# Helical contacts between a minibinder and jerboa interleukin-1

The target was an interleukin-1 from the jerboa *Jaculus jaculus*, a member of a family of immune signalling proteins. Its site was a surface of strands and loops, with a hydrophobic centre and arginines around the rim.

Target sequence: MCSLPMARYYIIKDADQKSLYIRDGHLLVGDPDSDNCSAEKICVLPNRGLDRTKVPIFLGIQGGSRCLACVKTREGPSLQLEDVNIEDLYKGGEQATRFTFFQSSLGSAFRLEAAAFPGWFLCGPSEPQQPVQLTKDSEPLAHTEFYFEQSR

Starting binder, 89 residues: NVEEIFDELEDTFYELEKDHPGSEGMEEFRILLNKLMLIFFKLSFAEEDLEEAESEEEYEELEEEYERIEEKFYDVAEEIIELIEEKLQ

Structure prediction before any mutation:
Amino acid sequence: MCSLPMARYYIIKDADQKSLYIRDGHLLVGDPDSDNCSAEKICVLPNRGLDRTKVPIFLGIQGGSRCLACVKTREGPSLQLEDVNIEDLYKGGEQATRFTFFQSSLGSAFRLEAAAFPGWFLCGPSEPQQPVQLTKDSEPLAHTEFYFEQSR
Amino acid sequence: NVEEIFDELEDTFYELEKDHPGSEGMEEFRILLNKLMLIFFKLSFAEEDLEEAESEEEYEELEEEYERIEEKFYDVAEEIIELIEEKLQ
Repeated sequence: MCSLPMARYYIIKDADQKSLYIRDGHLLVGDPDSDNCSAEKICVLPNRGLDRTKVPIFLGIQGGSRCLACVKTREGPSLQLEDVNIEDLYKGGEQATRFTFFQSSLGSAFRLEAAAFPGWFLCGPSEPQQPVQLTKDSEPLAHTEFYFEQSR
Repeated sequence: NVEEIFDELEDTFYELEKDHPGSEGMEEFRILLNKLMLIFFKLSFAEEDLEEAESEEEYEELEEEYERIEEKFYDVAEEIIELIEEKLQ
């Protein structure tokens, strides 16, 4: 059997067809063209070190040179971007829990649960042009649904 | 192999979306393709398990699991093909 040959790249959109993109060092959900930006190609690789029945993955930006991380702050679980190469996370075989999301389907969409904070999910902002965030599943939110479109 | 099939089905989804935007058939296609993506990732994990097996007995058990997941992959892929032929031609 062969190892996974390379990372896969996706444009990730929410239920309103708004894309994830980078502006001023922040990962936002919105219309990238309005900010003279392009939709970010999100780099996806599996986490070899966690419970594989839940489909653990890493999410990278800027070609995988930075990764989405879930960290505890005084205000609770928070999403941050860290300067870590996604392939180094993959090759290291460490738990890397703060960088891990569990990918699950919900109808025609995916949800992305923070492995470090069970019950917390990646969500789009309630207001336009705000960073992506984490939210607790107990909220009835359409903002936690995302669509992965293969990027060539 | 499964990766090539998955890549082709993802490309097919993009092409058909142009011709059938928002259709019931495309909604069904997306649901099945998402299911296939999750199975594909699970298959990648199972492949890694096989590479790390430490005994012949462990390898045989992991190989059975790999084959079970692989069968599910092909079942869902065929369901997508049937959907395309039935609703998206």

The binder's second helix lay along the site, setting Met37, Leu38 and Phe41 against a patch that included target Tyr10, Val55, Ile57 and Phe110. Acidic residues on its first helix paired with target Arg8. All structures and binding outcomes described here came from computation, and none from measurement. Every mutation was made in the binder, on the best design so far.

## 1. Asp49 to Tyr

Changing Asp49 to Tyr, in the second helix, was expected to hurt binding. The aspartate had formed a salt bridge with target Arg52. Tyrosine rested against target Arg48 and Arg52 and hydrogen-bonded to the nearby backbone, while binder Glu65 picked up a bridge to Arg52. These gains apparently did not make up for removing the original charge pair.

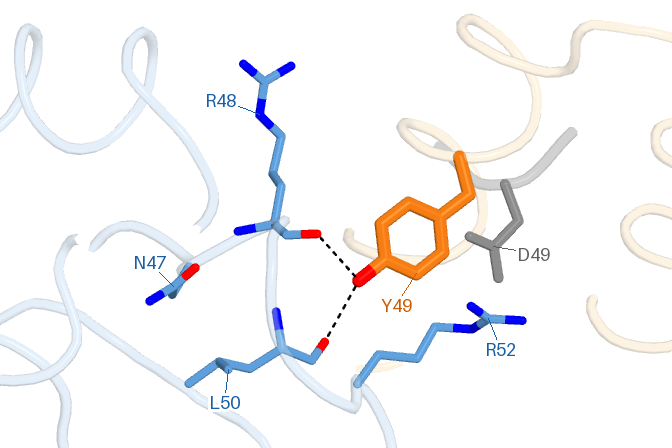
Asp49 to Tyr beside target Arg48, Leu50 and Arg52, with the old side chain gray, the new one orange and target residues blue. The close-ups each come from a single predicted structure, whose polar contacts are dashed; some don't hold up in repeat predictions, and the text doesn't count them.

## 2. Leu38 to Ser

Leu38 to Ser was expected to make little difference. Leucine had packed against target Val55, Gln103 and Phe110, whereas serine only grazed Val55 and Phe110. New contacts from binder Asp7 to target Gln150 and Arg152 may have offset the loss. Leucine was kept.

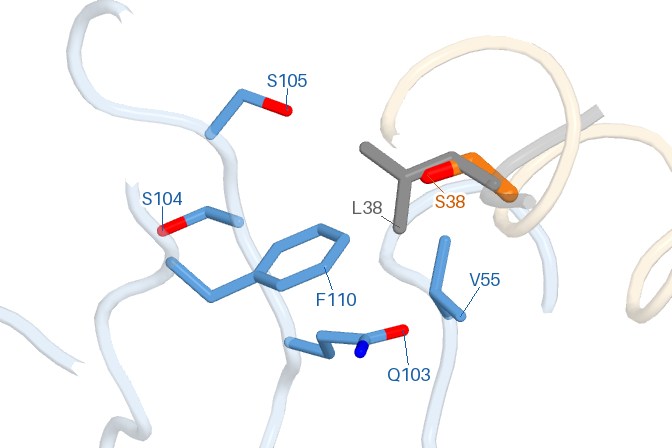
Leu38 to Ser near target Val55, Gln103 and Phe110.

## 3. Ile31 to His

Histidine in place of Ile31 was expected to hurt. Isoleucine had lain against the target's Gly107–Ser108 loop, and histidine exchanged that packing for a hydrogen bond to the Gly107 backbone. Glycine leaves the main chain exposed, and a nonpolar side chain probably covered it better.

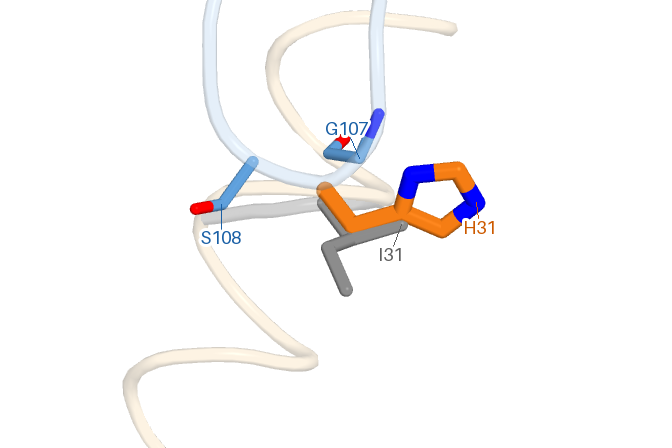
Ile31 to His at target Gly107 and Ser108.

## 4. Arg30 to His

The neighbouring mutation, Arg30 to His, was also expected to hurt. Both side chains lay against target Ser108 and Tyr147, so the contacts offered no clear explanation.

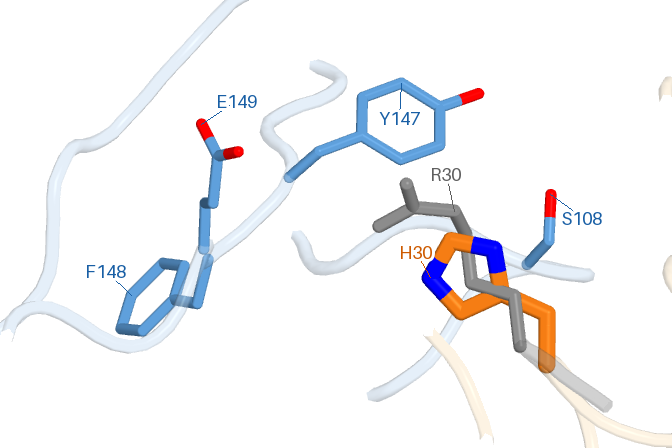
Arg30 to His beside target Ser108 and Tyr147.

## 5. Tyr66 to Pro

For Tyr66 to Pro, in the third helix, no real change in binding was expected. Neither residue made a lasting contact with the target. Proline usually disrupts helices, so this result said little about its safety for the fold. Tyrosine stayed.

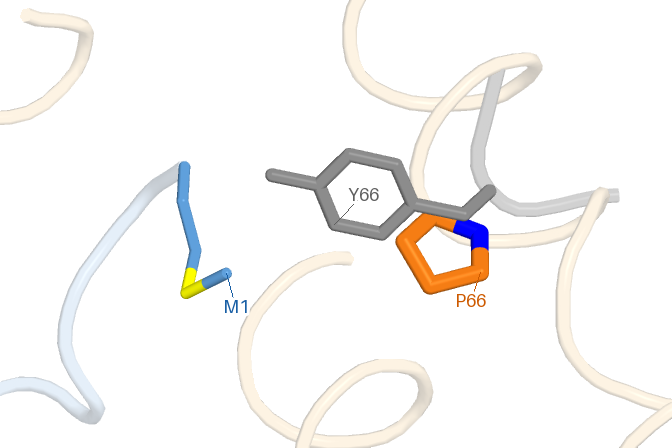
Tyr66 to Pro, shown with target Met1.

## 6. Ile31 to Asn

Replacing Ile31 with Asn was expected to hurt. Asparagine touched target Ser108 and hydrogen-bonded to its backbone, but gave up isoleucine's contact with Gly107. Binder Glu27 also lost its hydrogen bond to Ser108. As with histidine, a polar bond seemed a poor substitute for nonpolar cover of this loop.

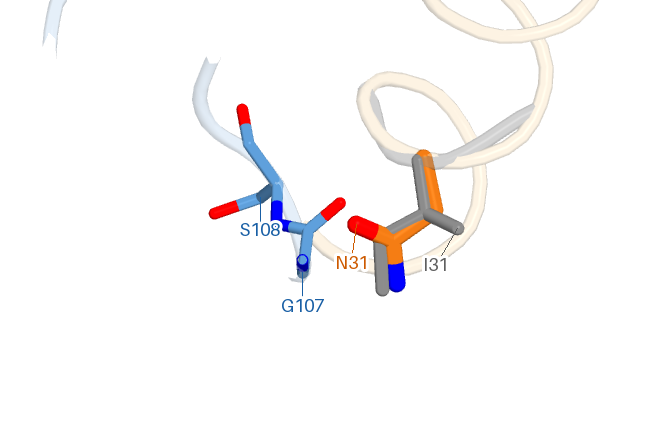
Ile31 to Asn at target Gly107 and Ser108.

## 7. Phe45 to Leu

Phe45 to Leu, further along the second helix, was expected to help, and this became the best design so far. The ring had contacted target Pro46, Arg52, Val55 and Pro56. Leucine sat against Pro46, Arg48 and Arg52, and binder Phe40 gained contact with target Arg8. The smaller side chain may have fitted more easily between the arginines, whose stems offer nonpolar surface.

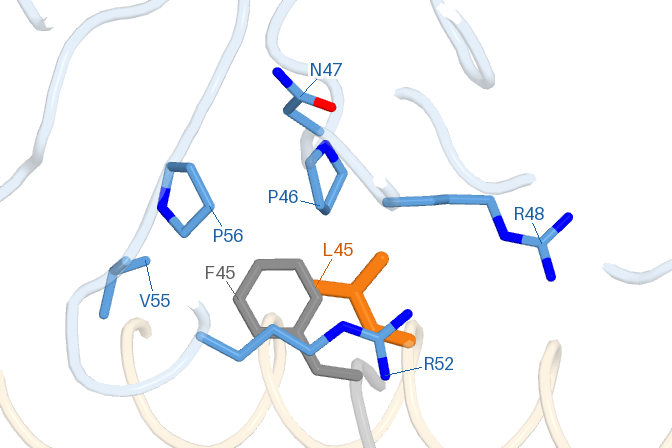
Phe45 to Leu among target Pro46, Arg48, Arg52, Val55 and Pro56.

## 8. Leu45 to Asp

Turning the new Leu45 into Asp was expected to neither help nor hurt. Aspartate left target Pro46 but formed salt bridges with Arg48 and Arg52, while binder Glu48 lost its own bridge to Arg48. Charge pairing and nonpolar packing appeared to be comparable options at this side-chain size. Leucine was retained.

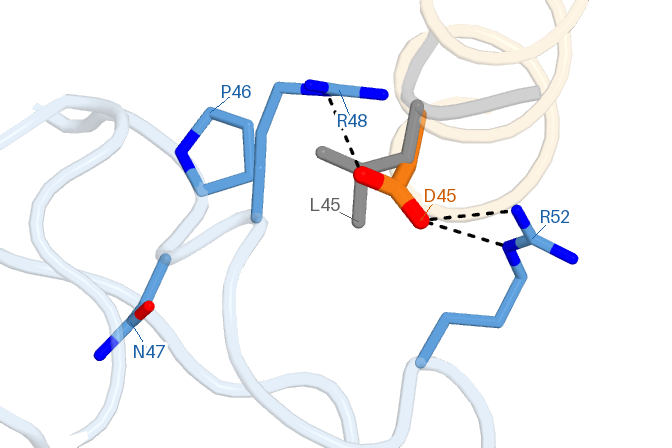
Leu45 to Asp near target Pro46, Arg48 and Arg52.

## 9. Lys42 to Leu

Leucine at Lys42 was expected to help, and the mutation was carried forward. Lysine had touched target Val55, whereas leucine leaned on Arg52. Removing a positive charge near that arginine plausibly eased repulsion. The first helix's contacts changed too, with binder Glu10 switching its salt bridge from target Arg8 to Arg152, so the benefit may not have been purely local.

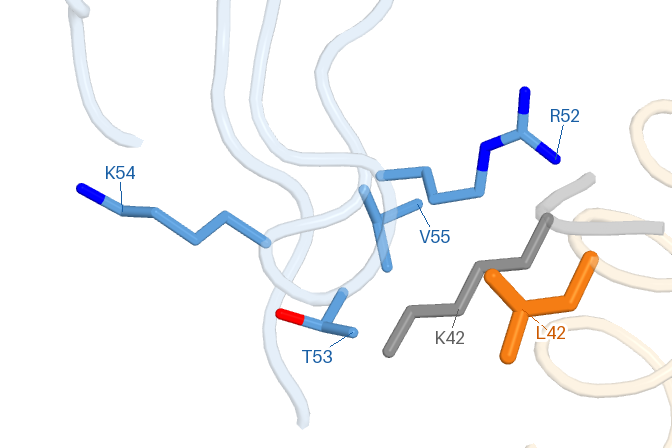
Lys42 to Leu beside target Arg52 and Val55.

## 10. Glu52 to Pro

Binding was expected to stay much the same after mutating Glu52 to Pro. The glutamate's salt bridge to target Arg48 disappeared, and proline made no persistent contact. This peripheral pair seemed dispensable, perhaps because water competes well for exposed charges. The mutation was not adopted.

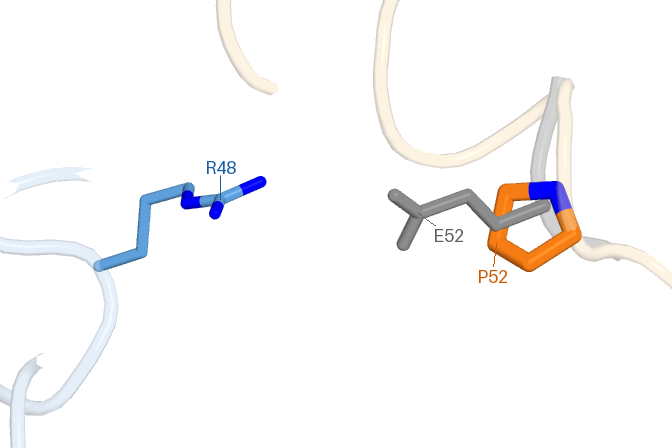
Glu52 to Pro near target Arg48.

## 11. Asn34 to His

Asn34 to His was expected to hurt severely. From the second helix, asparagine had hydrogen-bonded to the backbone of target Ser108 while touching Phe110. Histidine kept the Phe110 contact but lost the bond. A backbone partner has little freedom to adjust, so the amide's particular reach and geometry probably mattered.

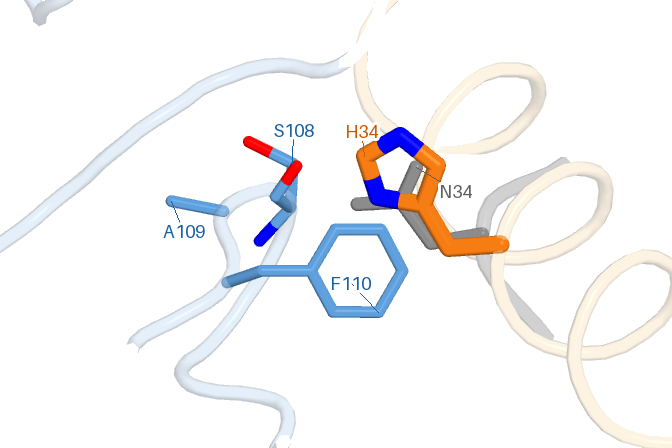
Asn34 to His beside target Ser108 and Phe110.

## 12. Asp7 to Asn and Ser44 to Glu

Together, Asp7 to Asn and Ser44 to Glu were expected to help, and both entered the best design so far. In the first helix, Asn7 preserved aspartate's hydrogen bond to target Gln150 and its packing against Arg152, but lost the salt bridge and backbone bond to Arg152. In the second, Ser44 had made no stable contact, while glutamate reached target Met6 and paired with Arg8. Neither mutation could be credited separately.

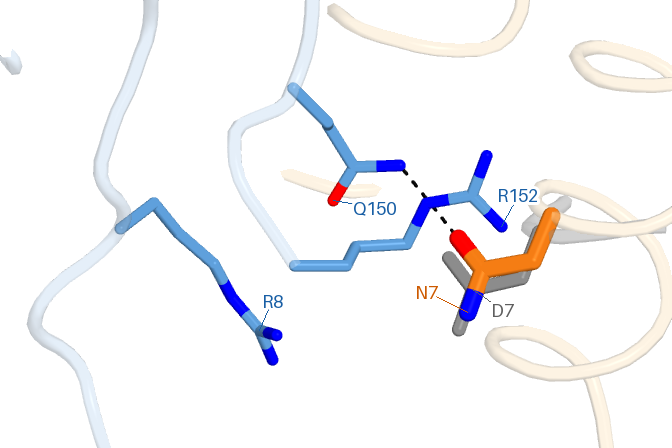
Asp7 to Asn with target Arg8, Gln150 and Arg152.

## 13. Asn34 to Ala and Leu45 to Trp

Combining Asn34 to Ala with Leu45 to Trp was expected to hurt greatly. Alanine lost asparagine's contacts with target Ser108 and Phe110. Tryptophan gave up leucine's contact with target Met6 and spread onto Asn47 and Pro56, while binder Glu10 lost its hydrogen bonds to target Gln150. The missing Asn34 bond echoed design 11, but the bulky indole could also have been responsible.

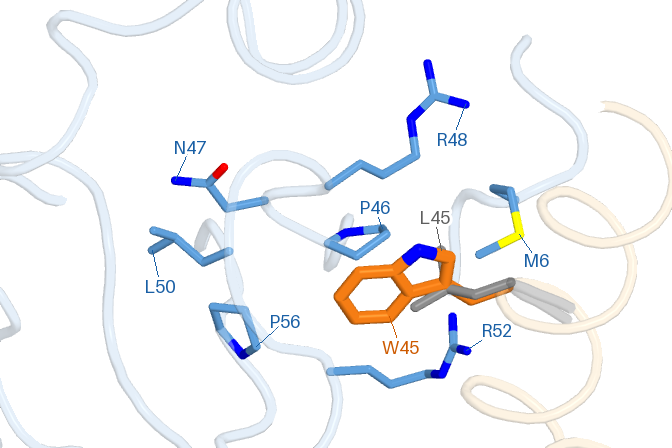
Leu45 to Trp among target Met6, Pro46, Asn47, Arg48, Arg52 and Pro56.

## 14. Glu44 to Tyr

Exchanging Glu44 for Tyr was expected to hurt. Glutamate's packing against target Met6 and its salt bridge to Arg8 gave way to a hydrogen bond with the Met6 backbone and contacts with Pro46 and Tyr90. The large ring may have sat awkwardly at this edge of the site.

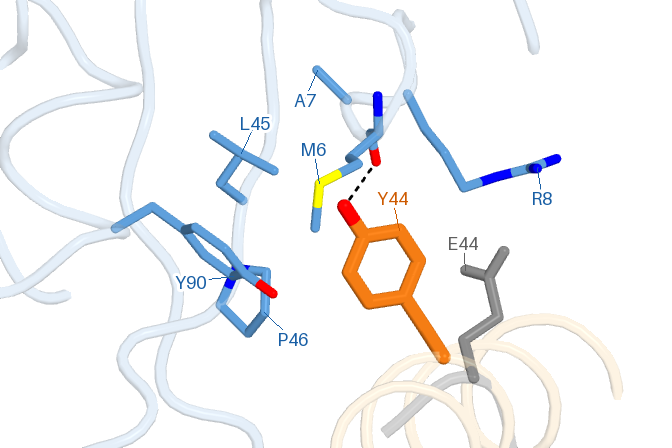
Glu44 to Tyr near target Met6, Arg8, Pro46 and Tyr90.

## 15. Glu44 to Asn

With Glu44 changed to Asn, essentially unchanged binding was expected. Asparagine still touched target Met6 but had no salt bridge to Arg8. The charge thus seemed optional, suggesting that tyrosine's penalty came from its bulk or placement. Glutamate remained.

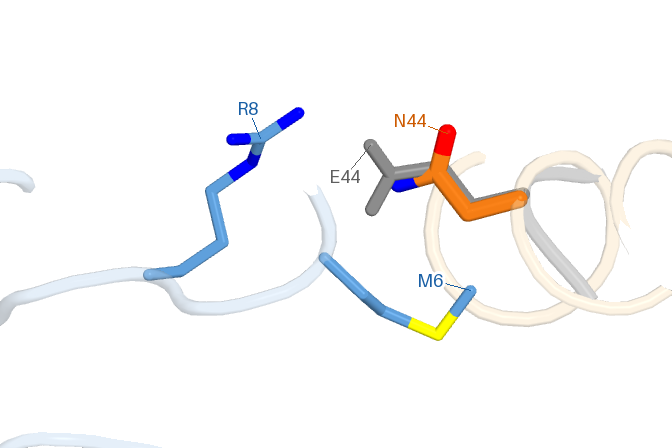
Glu44 to Asn beside target Met6 and Arg8.

## 16. Leu45 to Ala

Trimming Leu45 to Ala was expected to hurt badly. Leucine had contacted target Met6, Pro46, Arg48 and Arg52, while alanine merely brushed Met6 and Arg52. Binder Phe41 also lost hold of target Pro46 and Val55. A methyl group presumably left a gap, with none of aspartate's compensating charge.

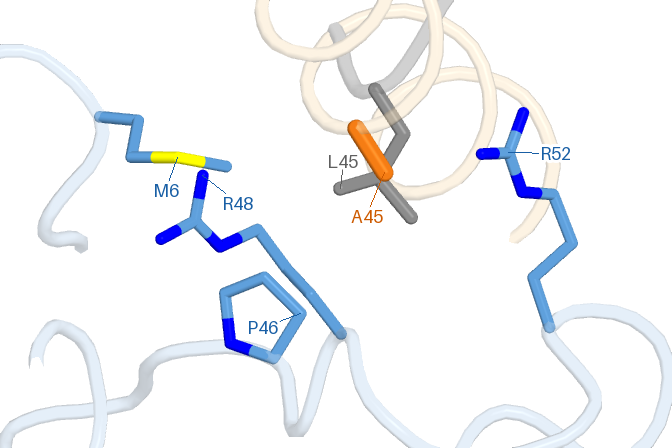
Leu45 to Ala among target Met6, Pro46, Arg48 and Arg52.

## The final design and what the target wanted

Design 12 was the best overall, carrying Asp7 to Asn, Lys42 to Leu, Ser44 to Glu and Phe45 to Leu. It was expected to bind far better than the starting design, and its interface was predicted with confidence.

Final sequence: NVEEIFNELEDTFYELEKDHPGSEGMEEFRILLNKLMLIFFLLELAEEDLEEAESEEEYEELEEEYERIEEKFYDVAEEIIELIEEKLQ

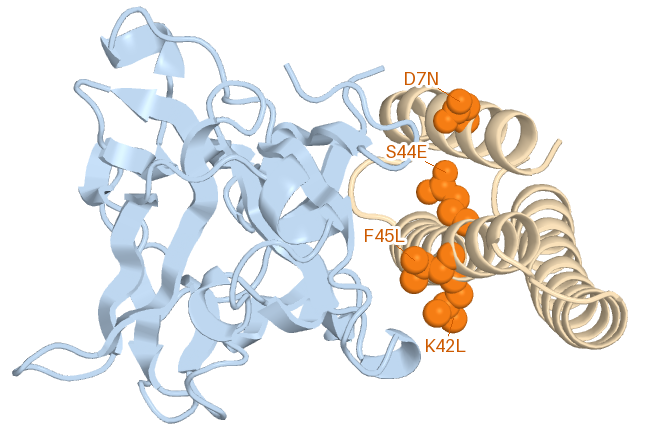
The final complex, with the target pale blue, the binder pale orange and side chains that differ from the start as orange spheres.

At the target's Gly107–Ser108 loop, the predictions favored binder Asn34 for its backbone hydrogen bond, nonpolar Ile31 for cover, and arginine over histidine at position 30. Binder Met37, Leu38 and Phe41 occupied the hydrophobic centre, though only Leu38 was varied, and it tolerated serine. The first helix added polar contacts to target Gln150 and Arg152.

Near target Arg48 and Arg52, the predictions favored a medium-sized leucine or aspartate at binder position 45, leucine over lysine at 42, and aspartate at 49. Position 44 accepted glutamate or asparagine. They argued against polar replacements for Ile31, loss of the Asn34 amide, aromatic rings at 44, 45 or 49, and above all at 45, a side chain too short to fill the space.